Q: The target is Hypervirulence associated protein TUDOR domain-containing protein.

Target sequence: MTDGEKSLKKGDKVTWRSHGEDVHGTVQQKITKRTEAAGRTVAASPDDPQYRVKSDKSGRDAVHKPGALRHD

Starting nanobody, numbered sequentially along the chain: QVQLQESGGGLVQAGGSLRLSCAASGSTDDIWAMGWYRQAPGKEREQVAGIGWDDTTNYADSVKGRFTISRDNDTVYLQMNSLKPEDTAVYYCAAGDDSDISEESDVDYWGQGTQVTVSS

Computed backbone of the complex, before any changes:
């Protein structure tokens, strides 16, 4: 997957699905290695990054692959 | 393509204070975290402090309560208070593509270093 198709930047406004609803939020962190985030082990790598996002409404964190995040 | 320029090092008496600055330029969109490492003579380089773009901070145990990292856009600062002779080292600005640069191998860009010398 190329960077140009799912180019996420610091502070981007994004939308994702959670419990059948759209959740709006902002991109906070880029994760390129296996780590603990949002209450789980995140199996990221330099070739397969994931992003920590924060809900605008609830302030809760989630970690998603770029393909699960839509730019607003 | 990212350049890091440190400033603010020097000679200071024990108990004194210094403030280091590091300005990033170039392709700064690739930077998700910045921070400081240091290397004392005869020792391995170690992390001092890090700050992510979301302003999440971390510190080495040896500097907690004495050093404060902060960020203003693409410039990061390290306020060093209550300095000890053991803090004598070359301080390097560090930056990375990952939001966690607490391991040296995760650092993508290094500054040239600035000398801090704490006299007793």
């Amino acid at each position: 997957m190329t960077d140009g198709e799912k180019s996420l930047k610091k502070g981007d406004k994004v939308t994702w699905r959670s419990h059948g609803e759209d959740v709006h939020g902002t991109v906070q962190q880029k994760i390129t290695k296996r780590t603990e985030a949002a209450g789980r082990t995140v199996a990221a790598s330099p070739d397969d990054p994931q992003y920590r996002v924060k809900s605008d409404k609830s302030g809760r964190d989630a970690v998603h692959k770029p393909g699960a995040l839509r730019h607003d | 393509q990212v350049q890091l320029q440190e400033s603010g090092g020097g000679l200071v008496q024990a108990g004194g204070s210094l403030r280091l600055s590091c300005a990033a330029s170039g392709s700064t969109d690739d930077i998700w975290a910045m921070g400081w490492y240091r290397q004392a003579p005869g020792k391995e380089r170690e992390q001092v402090a890090g700050i992510g773009w979301d302003d999440t901070t971390n510190y080495a145990d040896s500097v907690k309560g004495r050093f404060t990292i902060s960020r203003d856009n693409d410039t990061v600062y390290l306020q060093m208070n209550s300095l000890k002779p053991e803090d004598t080292a070359v301080y390097y600005c560090a930056a990375g593509d990952d939001s966690d640069i607490s391991e040296e191998s995760d650092v993508d860009y290094w500054g040239q270093g600035t000398q801090v010398t704490v006299s007793s």

A: All structures and binding outcomes here are computed from models, not measured.

Q: What happens with D54E and D55G in the nanobody's CDR2?

A: This candidate ranks better than the start and becomes the current lead. D54 lies against the target's Q28 and hydrogen-bonds to its Q29. Glutamate, one carbon longer, keeps both contacts and also packs against Q29. Position 55 has no stable contact before or after, though glycine may let the loop bend more easily. Either mutation could account for the gain.

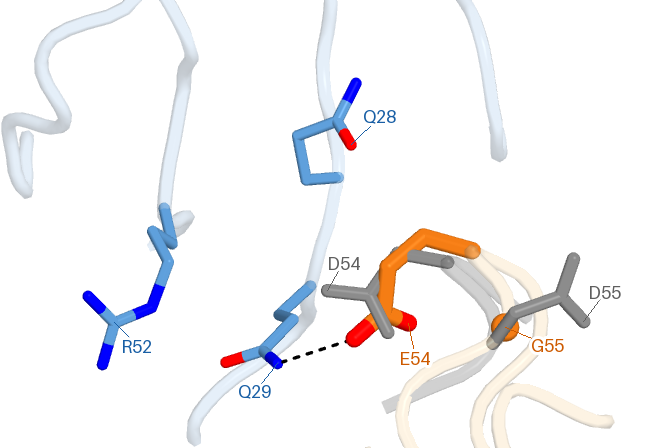
D54E and D55G near the target's Q28, Q29 and R52, with old side chains gray, new ones orange and target residues blue. Each close-up shows one of several predicted models, with close polar atoms joined by dashes; a bond that most other predictions lack is treated as absent in the text.

Q: How about I31V in CDR1 with S99I in CDR3?

A: The pair ranks far worse, and the current lead stays. The binder's I31 hydrogen-bonds through its backbone to the target's K10. S99 rests against the target's Q29 and hydrogen-bonds to the backbone of K30, partly through its own backbone. The candidate has no reliable pose, so its contacts are unknown. Isoleucine may crowd a spot suited to a small polar residue, but I31V could also contribute.

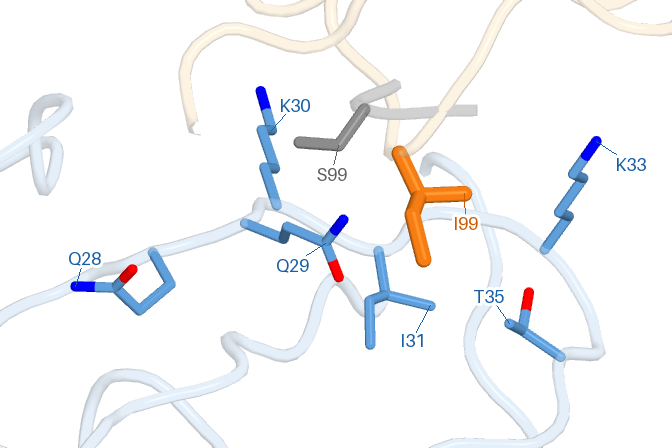
S99I beside the target's Q28, Q29, K30, I31, K33 and T35.

Q: What do D97N and D106S do in CDR3?

A: They are predicted to strengthen binding, and both carry forward. The aspartates form salt bridges with the target's K30 and K33, respectively. N97 only grazes K30 and T32, while S106 hydrogen-bonds to K33. These contacts do not explain the gain. One possibility is that removing charges eases repulsion within this very acidic loop.

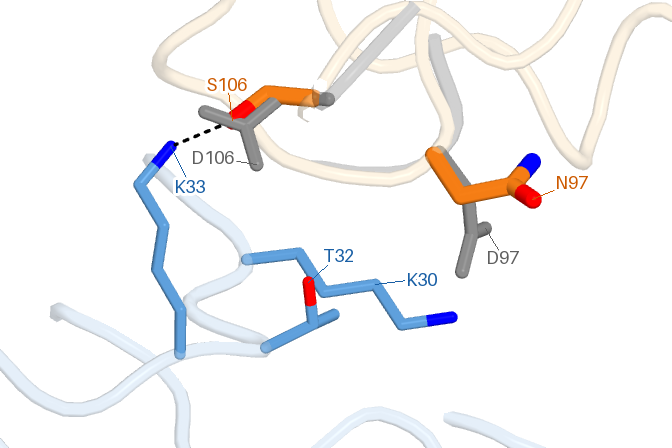
D97N and D106S with the target's K30, T32 and K33.

Q: And W32D in CDR1, together with N97D?

A: Computed binding goes down sharply, so neither is kept. W32 spreads its rings across the target's K9, K10, V27, Q29, K30 and Y51, whereas N97 makes only a glancing contact. No dependable pose emerges for the candidate. Aspartate complements lysine in charge, but it probably cannot replace a broad aromatic surface lying against the lysines' carbon chains.

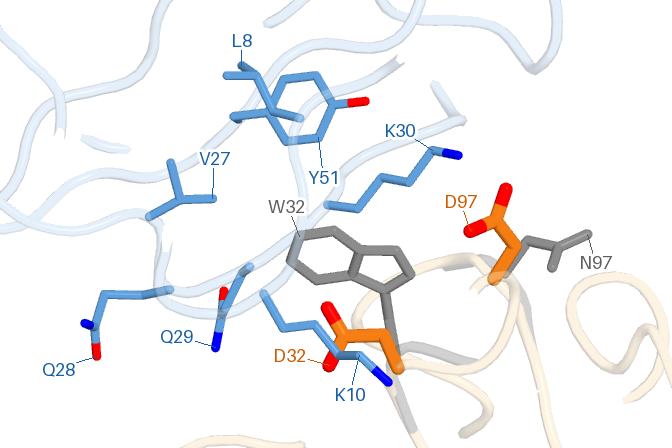
W32D and N97D laid onto the earlier design's pose, with the target's L8, K10, V27, Q28, Q29, K30 and Y51.

Q: What about A33G in CDR1 and G52A in CDR2?

A: The combination is expected to enhance affinity and becomes the current lead. The binder's position 33 has no lasting target contact either way, and its new A52 just brushes the target's Q29. The contacts offer little explanation. Removing a methyl group at one position and adding one at the other may adjust how the loops support the neighboring W32 and W53.

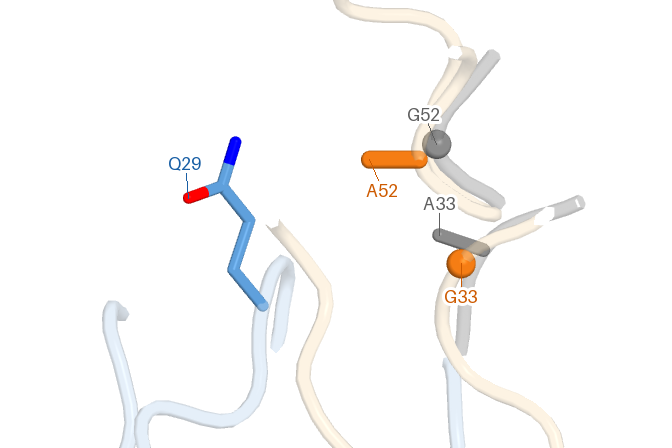
G52A and A33G near the target's Q29.

Q: How does the nanobody fare with E54I and S99E?

A: It ranks far worse, and both mutations are dropped. In the current lead, E54 hydrogen-bonds to the target's Q29 and S99 to the backbone of K30. The model cannot place this candidate with confidence. Isoleucine's side chain cannot hydrogen-bond, and glutamate may be too large so near the target's backbone, but their effects cannot be separated.

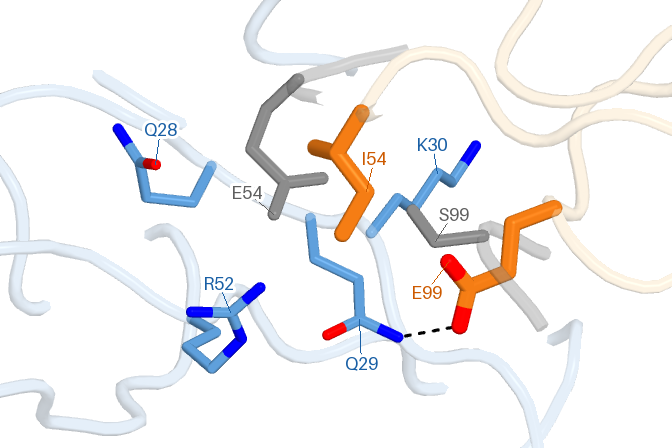
S99E and E54I with the target's Q28, Q29, K30 and R52.

Q: What comes of T56R in CDR2 plus N97D?

A: This pair is predicted to be very harmful and is set aside. T56 hydrogen-bonds to the target's Q29 in the current lead. Arginine gives that up and forms a salt bridge with the target's D61, but also presses against the target's R52, where like charges probably repel. N97, which now hydrogen-bonds to K30, trades that bond for a salt bridge as aspartate. Two new salt bridges are not enough to make a better candidate.

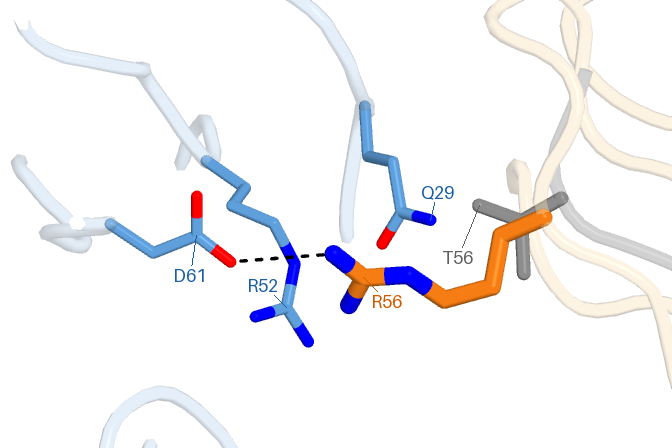
T56R among the target's Q29, R52 and D61.

Q: Suppose the binder takes W32E with N97D?

A: Predicted binding weakens greatly, leaving the current lead in place. The mutations remove the tryptophan that covers the target's surface from K9 to Y51 and the asparagine bonded to K30, and no credible pose results. Glutamate reaches farther than aspartate but likewise lacks a flat, nonpolar face. That suggests position 32 needs a ring, although both acidic replacements come with N97D.

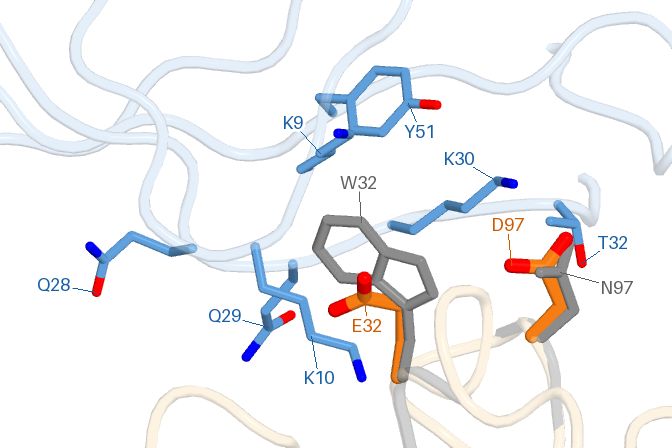
W32E and N97D laid onto the earlier design's pose, with the target's K9, K10, Q28, Q29, K30, T32 and Y51.

Q: What is the effect of I31W and S106E?

A: Affinity is expected to fall substantially, and the candidate goes no further. The binder's W31 keeps the backbone hydrogen bond to the target's K10 and adds packing against it. E106 replaces serine's hydrogen bond to K33 with packing and a salt bridge. These richer contacts do not account for the loss. Extra bulk in CDR1 or renewed charge crowding in CDR3 might.

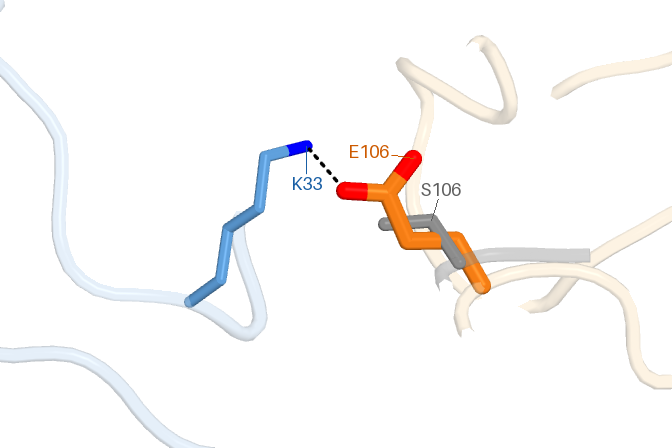
S106E beside the target's K33.

Q: What if two binder tryptophans become phenylalanine, W32F and W53F?

A: The candidate ranks much worse and is not adopted. F32 touches the same target residues as W32, and F53 still lies against K10 and G11. Elsewhere, the binder's D29 and D74 gain salt bridges to K9 and K10, respectively. The smaller rings may cover the surface less fully, though it is unclear which replacement matters more.

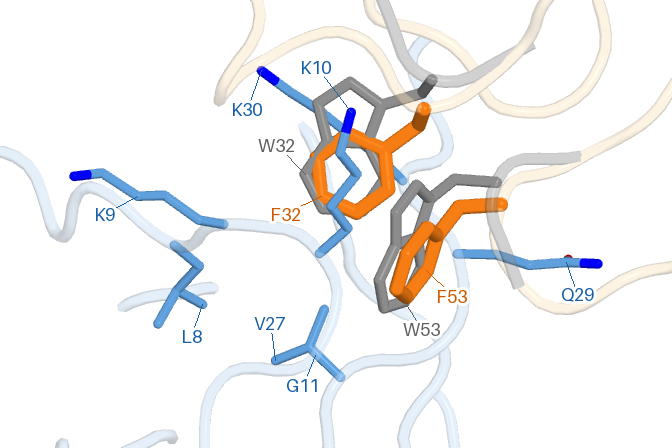
W32F and W53F with the target's L8, K9, K10, G11, V27, Q29 and K30.

Q: How do D29K in CDR1 and S99D turn out?

A: Computed binding drops steeply, so the current lead stands. The binder's D29 only skims the target's K10, while S99 is bonded to the backbone of K30. The candidate's pose is too uncertain to give contacts. A lysine at 29 could be repelled by K10, and aspartate at 99 could put a negative charge against a backbone carbonyl.

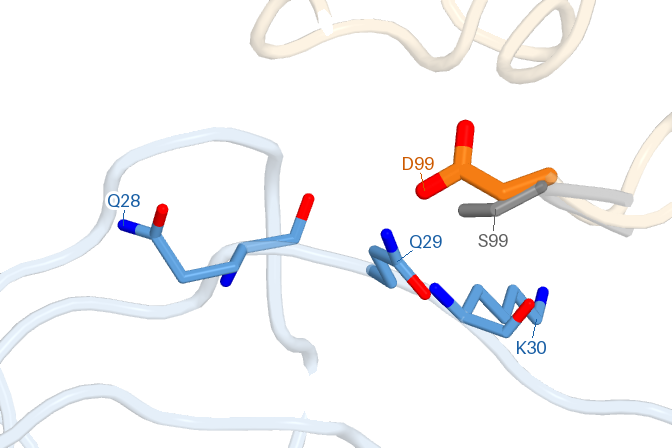
S99D laid onto the earlier design's pose, with the target's Q28, Q29 and K30.

Q: And I31Y combined with D98A in CDR3?

A: They are predicted to weaken binding severely and are discarded. The binder's I31 supplies its backbone bond to K10. D98 hydrogen-bonds to both the side chain and backbone of the target's T32 and forms a salt bridge with K33. No trustworthy pose is found after the mutations. Alanine cannot make those polar side-chain contacts, which may explain the loss, though tyrosine's bulk could play a part.

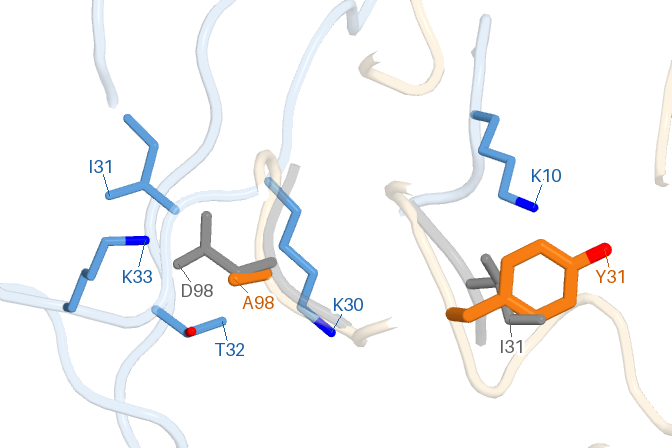
D98A and I31Y laid onto the earlier design's pose, with the target's K10, K30, I31, T32 and K33.

Q: What follows from T56S and D98Q?

A: This candidate ranks worse, and the current lead is retained. S56 hardly reaches the target's Q29, losing threonine's hydrogen bond. Q98 still packs and hydrogen-bonds with T32, but loses the bond to its backbone and the salt bridge to K33. The binder's E103 picks up a salt bridge to K33, while N97 stops packing on K30 and D100 loses its backbone bond to K33. Even these similar side chains seem to loosen the hydrogen-bond network.

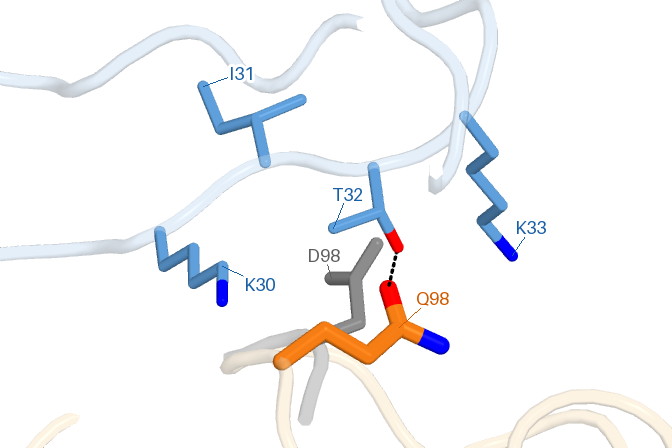
D98Q with the target's K30, I31, T32 and K33.

Q: What about restoring two aspartates, with E54D and N97D?

A: The reversal is predicted to be harmful and is not kept. D54 makes the same kinds of contact with the target's Q28 and Q29 as E54. D97 forms a salt bridge with K30 in place of asparagine's hydrogen bond and packing. The lost packing or the shorter reach at 54 may matter. The drop is milder than with T56R and N97D, suggesting that the arginine contributes there.

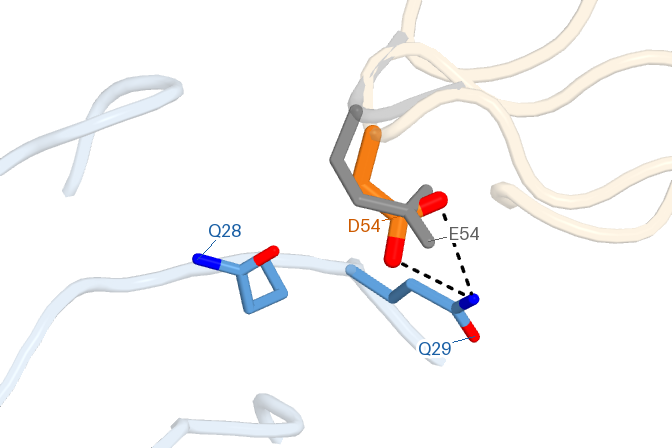
E54D beside the target's Q28 and Q29.

Q: How does E54D do alongside T56W?

A: Computed binding goes down, and the current lead holds. D54 again preserves the contacts with the target's Q28 and Q29. W56, for all its size, makes only faint contact with Q29 and loses threonine's hydrogen bond. Arginine, serine and tryptophan all forfeit that bond, hinting that threonine fits best, though each comes with a second mutation.

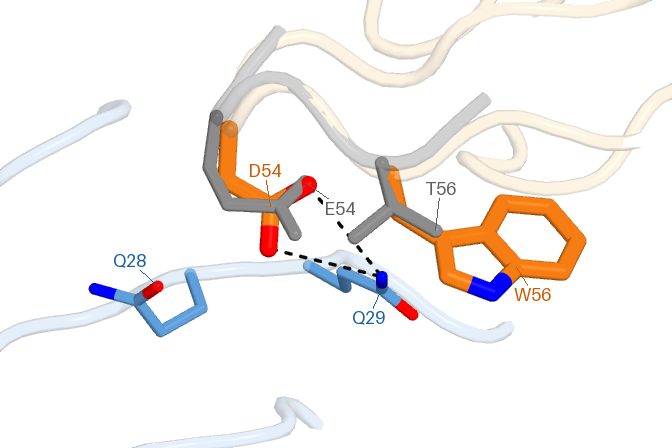
E54D and T56W with the target's Q28 and Q29.

Q: What happens with A52L and S99T?

A: They are expected to reduce affinity greatly, so neither carries forward. The binder's A52 sits at the fringe of the target's Q29, and S99 lies against that same residue while bonding to K30. The model finds no convincing pose for the candidate. Threonine keeps the hydroxyl but adds a methyl group, and leucine is much larger than alanine, so either could crowd Q29.

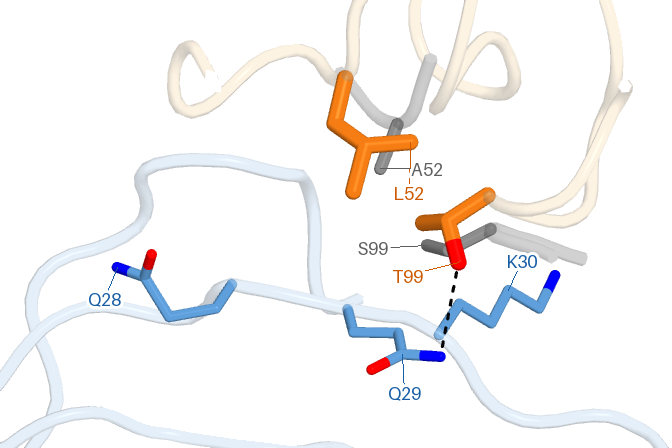
S99T and A52L near the target's Q28, Q29 and K30.

Q: And E54D with G55D?

A: That candidate ranks worse and is left behind. D54 retains the packing on the target's Q28 and Q29 and the hydrogen bond to Q29, while position 55 stays without a stable contact. The contacts leave the loss unexplained, but undoing the earlier CDR2 mutations supports their value as a pair, perhaps through loop shape.

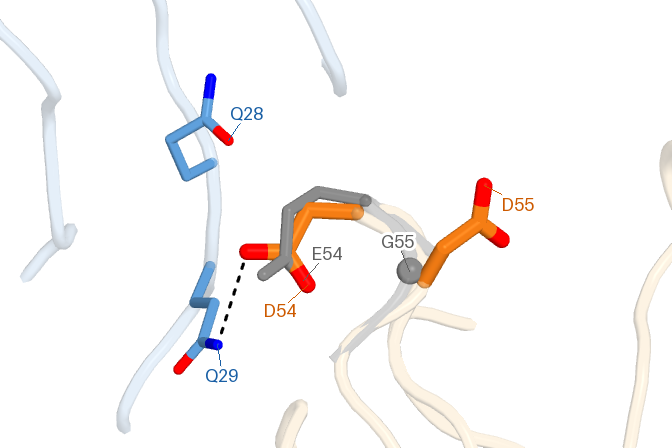
E54D and G55D near the target's Q28 and Q29.

Q: Which design ranks best overall?

A: The current lead, carrying A33G, G52A, D54E, D55G, D97N and D106S. It ranks far better than the start, and its predicted interface is moderately confident.

Its sequence is: QVQLQESGGGLVQAGGSLRLSCAASGSTDDIWGMGWYRQAPGKEREQVAGIAWEGTTNYADSVKGRFTISRDNDTVYLQMNSLKPEDTAVYYCAAGNDSDISEESSVDYWGQGTQVTVSS

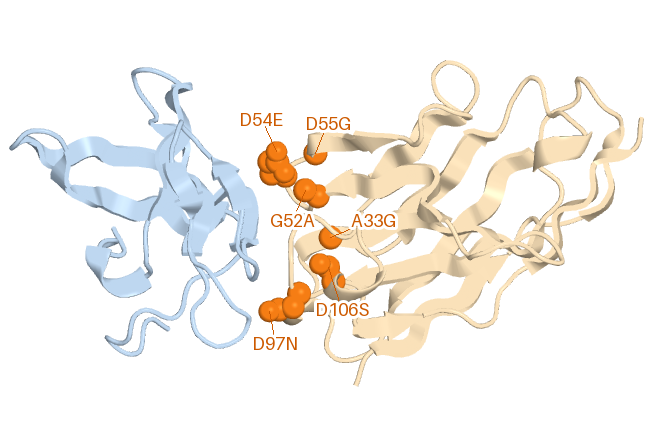
The whole final complex, with the target pale blue, the binder pale orange and side chains that differ from the start as orange spheres.

Q: What does this target want from a binder?

A: The predictions favor large aromatic rings over its K9, K10 and nearby strands, supplied by the binder's W32 and W53, with backbone bonds to K10 from T28 and I31. Around the target's Q28 and Q29, they favor hydrogen-bonding E54 and T56 beside a small A52, with glycines at 33 and 55. Along the target's K30 to K33, they favor a small S99 against the backbone, an acidic D98 at T32 and K33, D100's backbone bond, and neutral polar N97 and S106.

They argue against shrinking the tryptophans, enlarging residue 99, placing positive charge near the target's R52, or adding acids simply because the target offers lysines. Since every candidate pairs two mutations, these preferences for individual positions remain inferences.